The binder covers a patch of strands and adjoining loops on a bacterial FHA domain-containing protein. An exposed tryptophan and several valines offer nonpolar surface there, with acidic and basic side chains scattered around them.

The target sequence is: MLRLFRRKPEEQKPEQEKQGQEGETKPKSPLEFLCEQPTDGAWLETSDKEGRKLFLPLTCNSILLGTSDECDAKLTENLVGWEKVREKHARIENWRGQWVLVSFDKNSPIFVNGKRTGENVLRDGWEIQLGENGIRFVFREAKPQG

The starting design, a 74-residue minibinder, is: QKLSFSSSSTVRQLAKGISKWMLDRMKYRLENYGVSPEEIKSFTDEEVMAKFLEIQGYTDEEAIEYFENDPNFQ

Here is the predicted structure of the unmutated complex.
Amino acid sequence: MLRLFRRKPEEQKPEQEKQGQEGETKPKSPLEFLCEQPTDGAWLETSDKEGRKLFLPLTCNSILLGTSDECDAKLTENLVGWEKVREKHARIENWRGQWVLVSFDKNSPIFVNGKRTGENVLRDGWEIQLGENGIRFVFREAKPQG
Amino acid sequence: QKLSFSSSSTVRQLAKGISKWMLDRMKYRLENYGVSPEEIKSFTDEEVMAKFLEIQGYTDEEAIEYFENDPNFQ
């Protein structure tokens, strides 16, 4: 039974960020990894422990990632490195048309192209990692048709 | 409420290098943490940085390590 945080000290999450945007700020239900590559928008790509490609479409302006059921995208043990990921680990936000990866707090390390950071803009093809030796994704964004 | 975070050389250094994009981003984050728009408008760039780091709980060393190499500071 893997119960790492039966009753851990409540990490002080920032107060829920107030949102003034009109679009979808938070998903209505948890997002799920897909087996087929999206054809538009932005998504994360990863591989599970069996080498199968998985894709997480970024369909809302704020997506909390972590191992807790409270997250918008729950990261589970089928992903290599999930043990290094906190219950609430990182958020991916669309802000002014830009995708940004943000750590939940200073104890939830994130990396963009191998460099530890607190938050960073994401570009197509960039690698992100949640947790020290944790889950790796590639951020992808479909190219607009010119 | 008046910002009482001490003006450290780290905060000044980070604030000098900060891009407008990142500064605007920090102001957005502060508003979402409940800092009023009126307070934010009264902050200098250094005060925005200091308040942001205070709320996030970063030490000076962590702030340098995690933000100095952030390409958004360009």

In the starting model, binder helix 2 lays W21 and Y28 against target W95, while its R25 and R29 pair with target glutamates. Binder helix 5 and nearby loops meet target K106 and the stretch from R116 to V121. All structures and outcomes here are computed, so every verdict on binding is a prediction from a model. Each candidate makes one swap in the incumbent, the best design so far, and is judged against it.

D70N, in a binder loop after helix 5, is predicted to be strongly advantageous. The aspartate only grazes target T117, E119 and N120, whereas the asparagine settles against N120. The binder repositions, bringing its R25 to target V100, E65 to R116 and Y66 to G118. Removing a negative charge near target E119 plausibly allows the closer fit. This candidate becomes the incumbent.

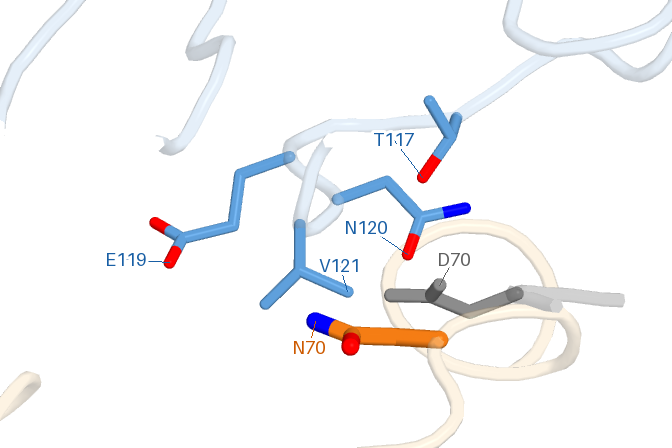
D70N near target T117, E119, N120 and V121, with the old side chain in gray, the new one in orange and target residues in blue. Here and below, any dashes link polar atoms that lie close in one sampled model; the description keeps to bonds found in a majority of the models.

R25N, in helix 2, is predicted to be severely damaging. The arginine forms salt bridges with target E93 and E119 and lies along W95 and V100. With asparagine, the model finds no convincing placement for the binder, probably because a short, neutral side chain supplies neither the reach nor the charge.

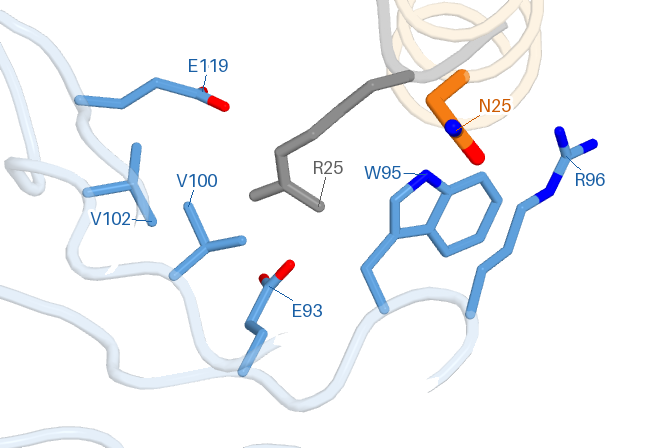
R25N, overlaid on the earlier pose, with target E93, W95, V100 and E119.

A turn earlier in that helix, W21L is predicted to be highly damaging. The tryptophan covers target W95, V100 and V121, and the leucine version cannot be docked reliably. Leucine is also hydrophobic, so the size and flat shape of the ring seem to matter.

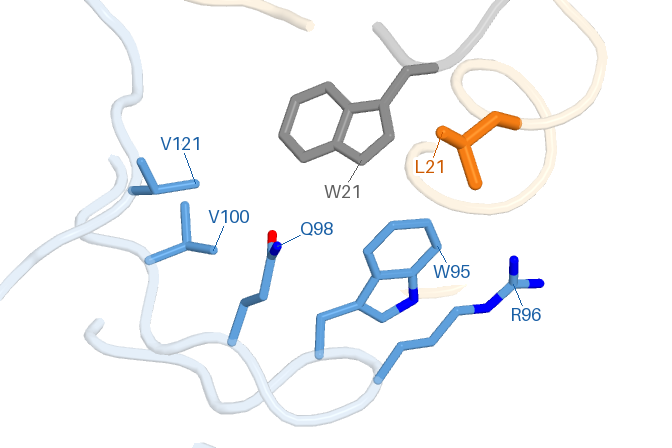
W21L among target W95, Q98, V100 and V121.

The helix 5 swap Y66K is predicted to do heavy damage. The tyrosine rests on target G118 and E119, hydrogen bonding to E119 and, through its backbone, to T117. Lysine might seem a natural partner for E119, yet it leaves the binding arrangement uncertain, suggesting that charge cannot replace the ring's fit.

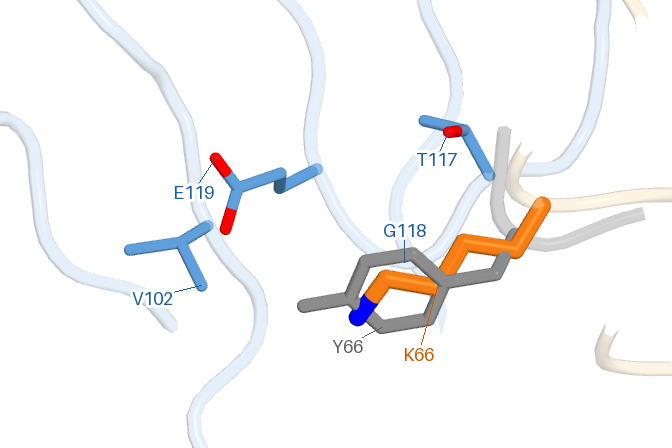
Y66K, overlaid on the earlier pose, beside target T117, G118 and E119.

Y28L, in helix 2, is predicted to be very damaging. Both side chains touch target W95, but with leucine the binder moves and its R25 loses target V100. Tyrosine's broad face may hold the helix in a position that a smaller side chain does not.

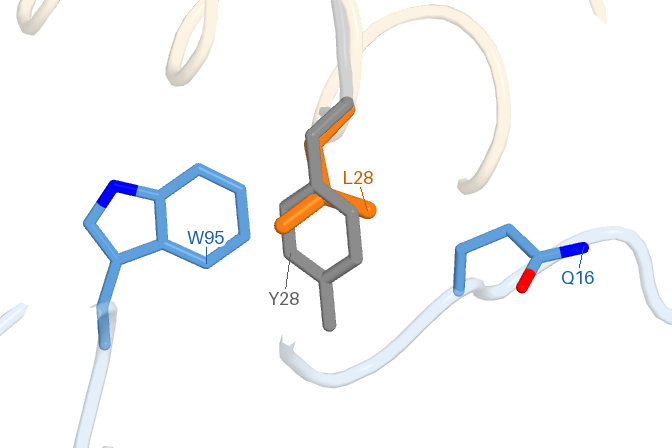
Y28L with target Q16 and W95.

For the loop swap P71R, the prediction is severe damage. Proline sits against target V121, while arginine finds no lasting partner. As the binder shifts, its N70 gains a hydrogen bond to target T117, but its E65 leaves R116. Proline likely contributes both a compact nonpolar contact and a stiffer loop.

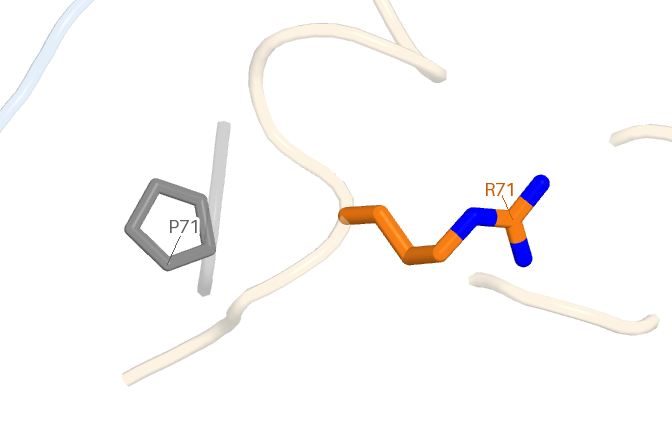
The binder around P71R, with no target residue near enough to draw.

N69T, in the same loop, is predicted to be damaging, though more moderately. Asparagine touches target K115 and makes a backbone hydrogen bond to N120. Threonine keeps the K115 contact and adds a hydrogen bond there, but drops the link to N120. Binder Y66 also trades target G118 and E119 for R116 and T117, and binder E65 loses R116. The new bond apparently does not repay this rearrangement.

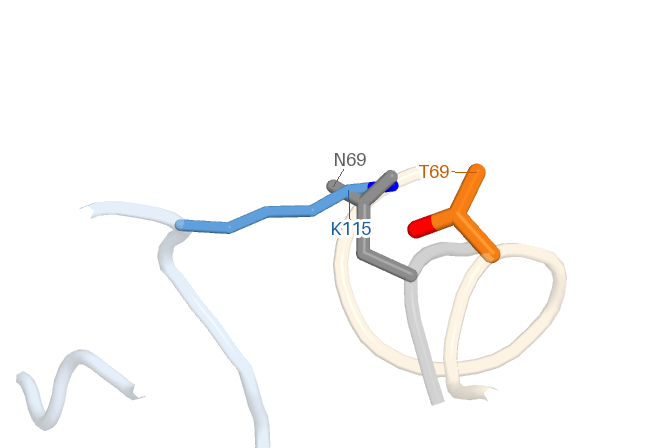
N69T beside target K115.

At the same position, N69E is predicted to be badly damaging. Despite its complementary charge, glutamate only brushes target K115, and the N120 bond is gone. The binder moves, with Y66 and E65 again losing their earlier partners. Both swaps suggest that asparagine supports a loop shape its neighbors depend on.

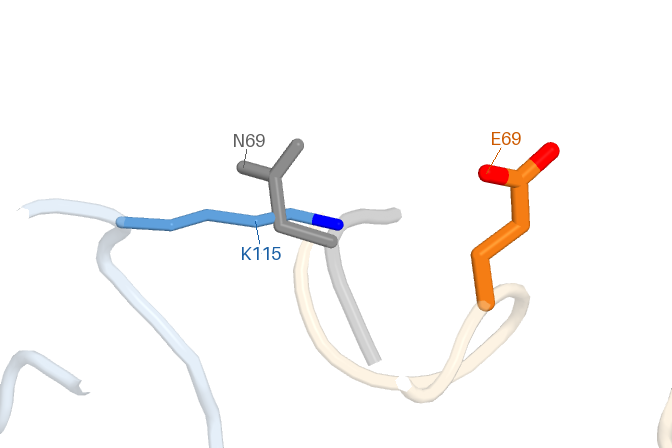
N69E beside target K115.

Y58E, in the loop before helix 5, is predicted to be deeply damaging. Tyrosine lies against target K106, but glutamate forms no stable contact. Binder G57 and E62 lose their bonds to K106 too, although the displaced binder picks up contacts with target R96 and V121. The ring may hold the lysine where those partners can reach it.

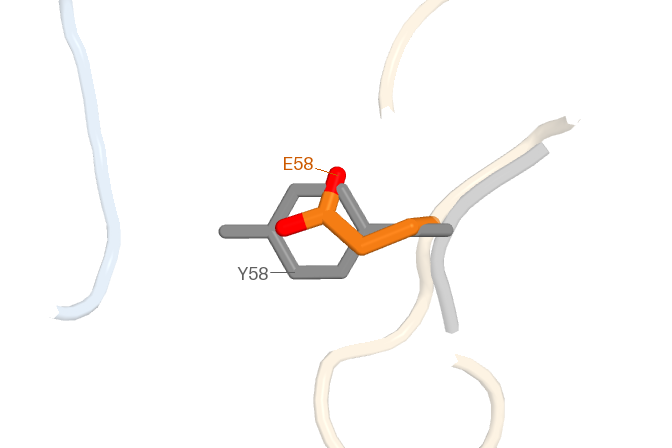
The binder around Y58E, with no target residue in drawing range.

S6L, in a loop near the binder's N-terminus, is predicted to be highly advantageous. Neither serine nor leucine makes a consistent contact with the target. Elsewhere, binder R29 gains a salt bridge to target E17 and binder N32 comes against E17, though R29 also approaches the like-charged target R91. Leucine might steady the binder's own fold, but the contacts do not reveal the cause. S6L joins D70N in the new incumbent.

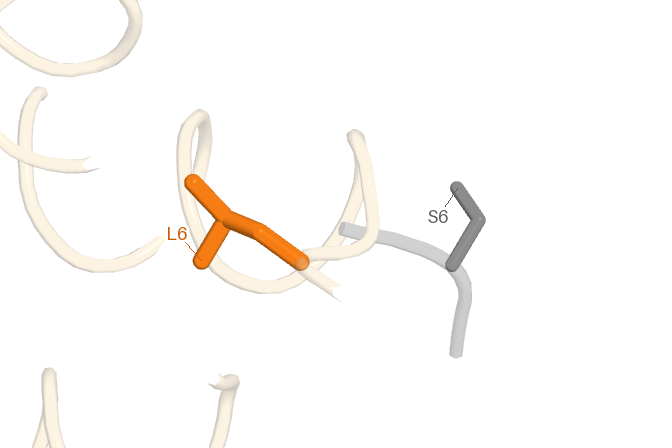
The binder around S6L, with no target residue close by.

E62A, in helix 5, is predicted to be seriously damaging. Glutamate forms a salt bridge with target K106, which alanine cannot make. The binder shifts, and its R29 and N32 lose target E17 while its Y33 loses E15. The charge pair appears to help position the whole binder.

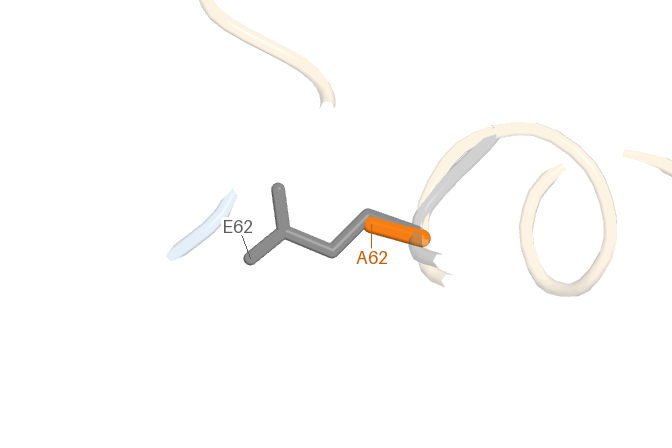
The binder around E62A, with no target residue near enough to show.

Further along helix 5, E65D is predicted to be sharply damaging. Glutamate lies against target R116 and forms a salt bridge with it, whereas aspartate makes no dependable contact. The binder moves, and its R29 and N32 again part from target E17. With the charge unchanged, the likely problem is shorter reach, perhaps compounded by aspartate's poorer fit in helices.

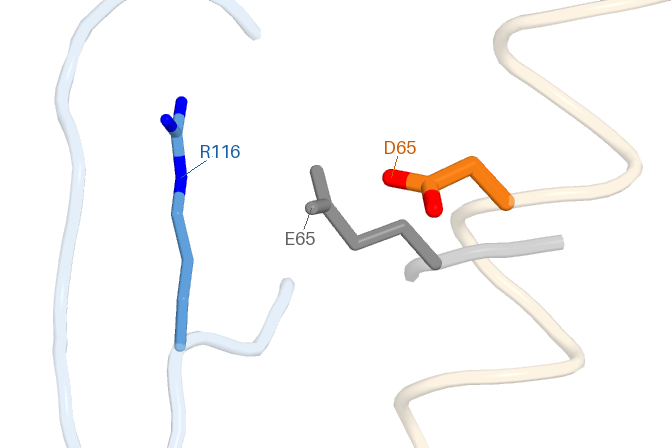
E65D with target R116.

Severe damage is predicted for E65Y. Tyrosine still touches target R116 but cannot form the salt bridge. In the altered pose, binder D24 loses its packing against target R96, and binder Y33 leaves E15 and Q16. Reaching the arginine without pairing with its charge seems insufficient.

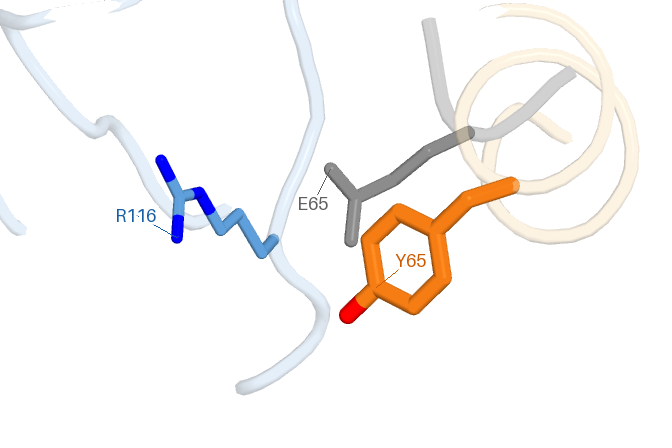
E65Y with target R116.

Y33G, in helix 2, is predicted to be extremely damaging. Tyrosine spans target E15, Q16 and E17, and glycine has no side chain to do so. The binder shifts, and its R29 and N32 lose E17 as well. The ring probably gives this target loop a surface to rest on, and glycine may also loosen the helix.

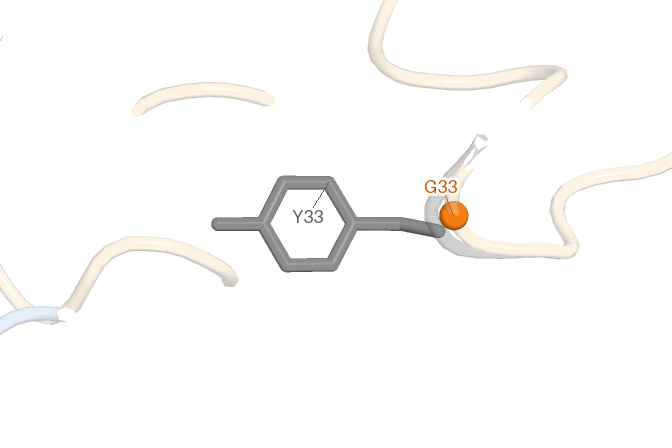
The binder around Y33G, with no target residue within drawing distance.

The candidate carrying Y28H is predicted to suffer major damage. Histidine touches target W95, as tyrosine does, but the binder moves and loses W21 against target Q98, R25 packing against E119 and the R29 salt bridge to E17. Taken with Y28L, this suggests that neither a smaller ring nor a nonpolar side chain alone reproduces tyrosine's fit.

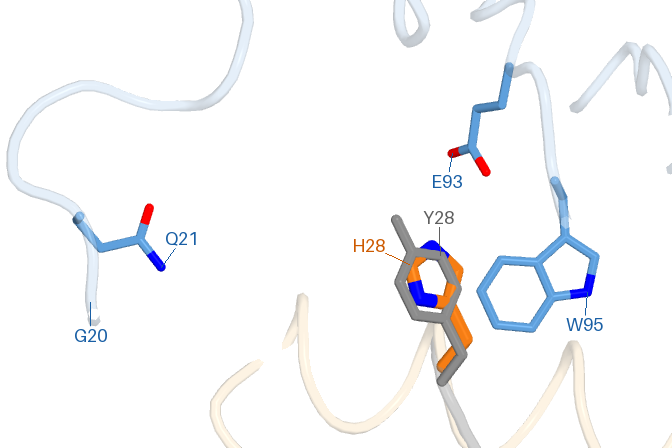
Y28H with target G20, Q21, E93 and W95.

E65V is predicted to be strongly damaging. Valine merely skims target R116, T117 and G118, without glutamate's salt bridge. Binder R29 and N32 lose target E17, and N32 loses its backbone bond to K18. All three replacements for E65 are consistent with a need for length and negative charge together.

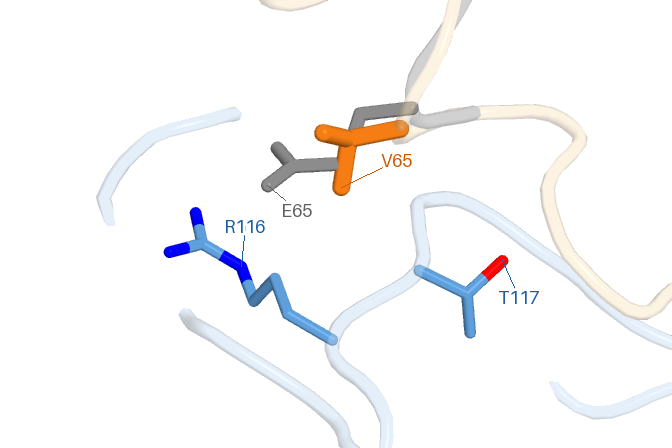
E65V near target R116 and T117.

Next door, Y66I is predicted to be heavily damaging. Tyrosine hugs target G118 and E119 and hydrogen bonds along T117 to E119. Isoleucine instead touches R116 and T117 without those bonds, and the shifted binder loses W21 against target Q98 and N32 against E17 and K18. As with lysine, the likely shortfall is the missing flat ring and its hydroxyl.

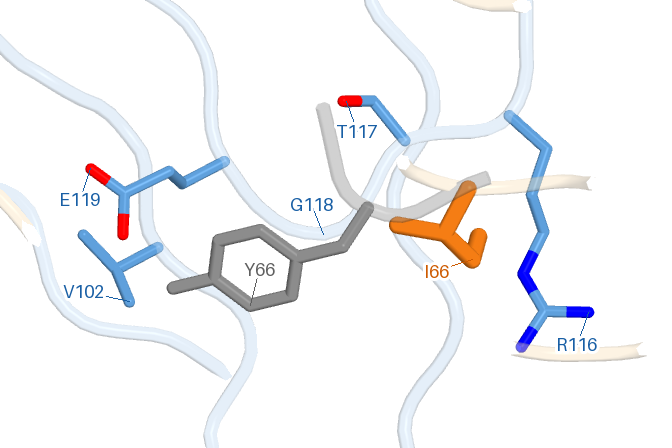
Y66I with target V102, R116, T117, G118 and E119.

M22D, in helix 2, is predicted to be profoundly damaging. Methionine has only a glancing contact with target E119, yet with aspartate no credible complex emerges. Placing a negative charge near E119 may cause repulsion, and methionine could also be supporting the binder's fold.

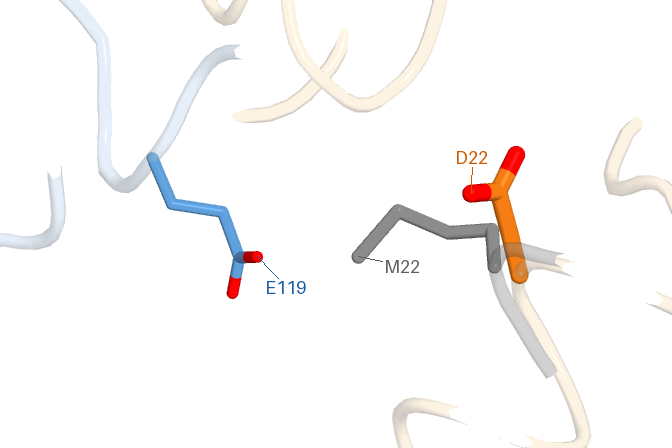
M22D, overlaid on the earlier pose, near target E119.

The best design overall carries D70N and S6L. It is predicted to bind far better than the start, and its interface is modelled with confidence.

Its sequence is: QKLSFLSSSTVRQLAKGISKWMLDRMKYRLENYGVSPEEIKSFTDEEVMAKFLEIQGYTDEEAIEYFENNPNFQ

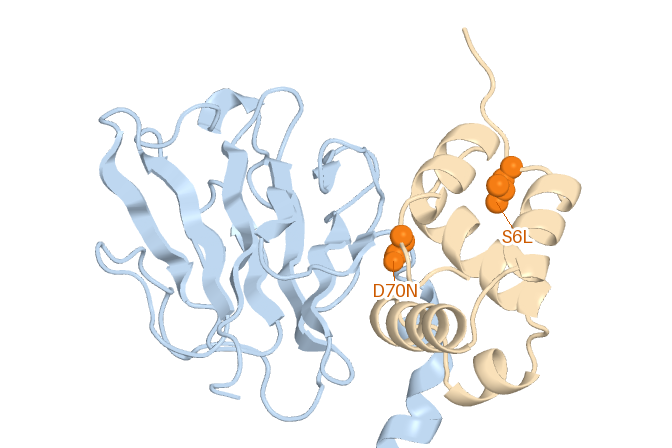
The final complex, with the target in pale blue, the binder in pale orange and the changed side chains as orange spheres.

Against this target, the predictions favor large aromatic side chains on the binder: W21 and Y28 at target W95, Y33 along E15 to E17, Y58 beside K106, and Y66 over G118 and E119. They also favor long charged partners, with binder R25 reaching target E93 and E119, E62 reaching K106, and E65 reaching R116. The binder loop that meets target N120 and V121 does best with neutral N69 and N70 followed by P71, and leucine is preferred to serine at binder position 6, away from the interface.

The predictions argue against shrinking those rings, shortening the charged side chains, or putting aspartate near target E119 at binder position 22 or 70. They also caution against trading a well-fitted residue for one that simply complements a nearby charge, as Y66K, N69E and Y58E each do.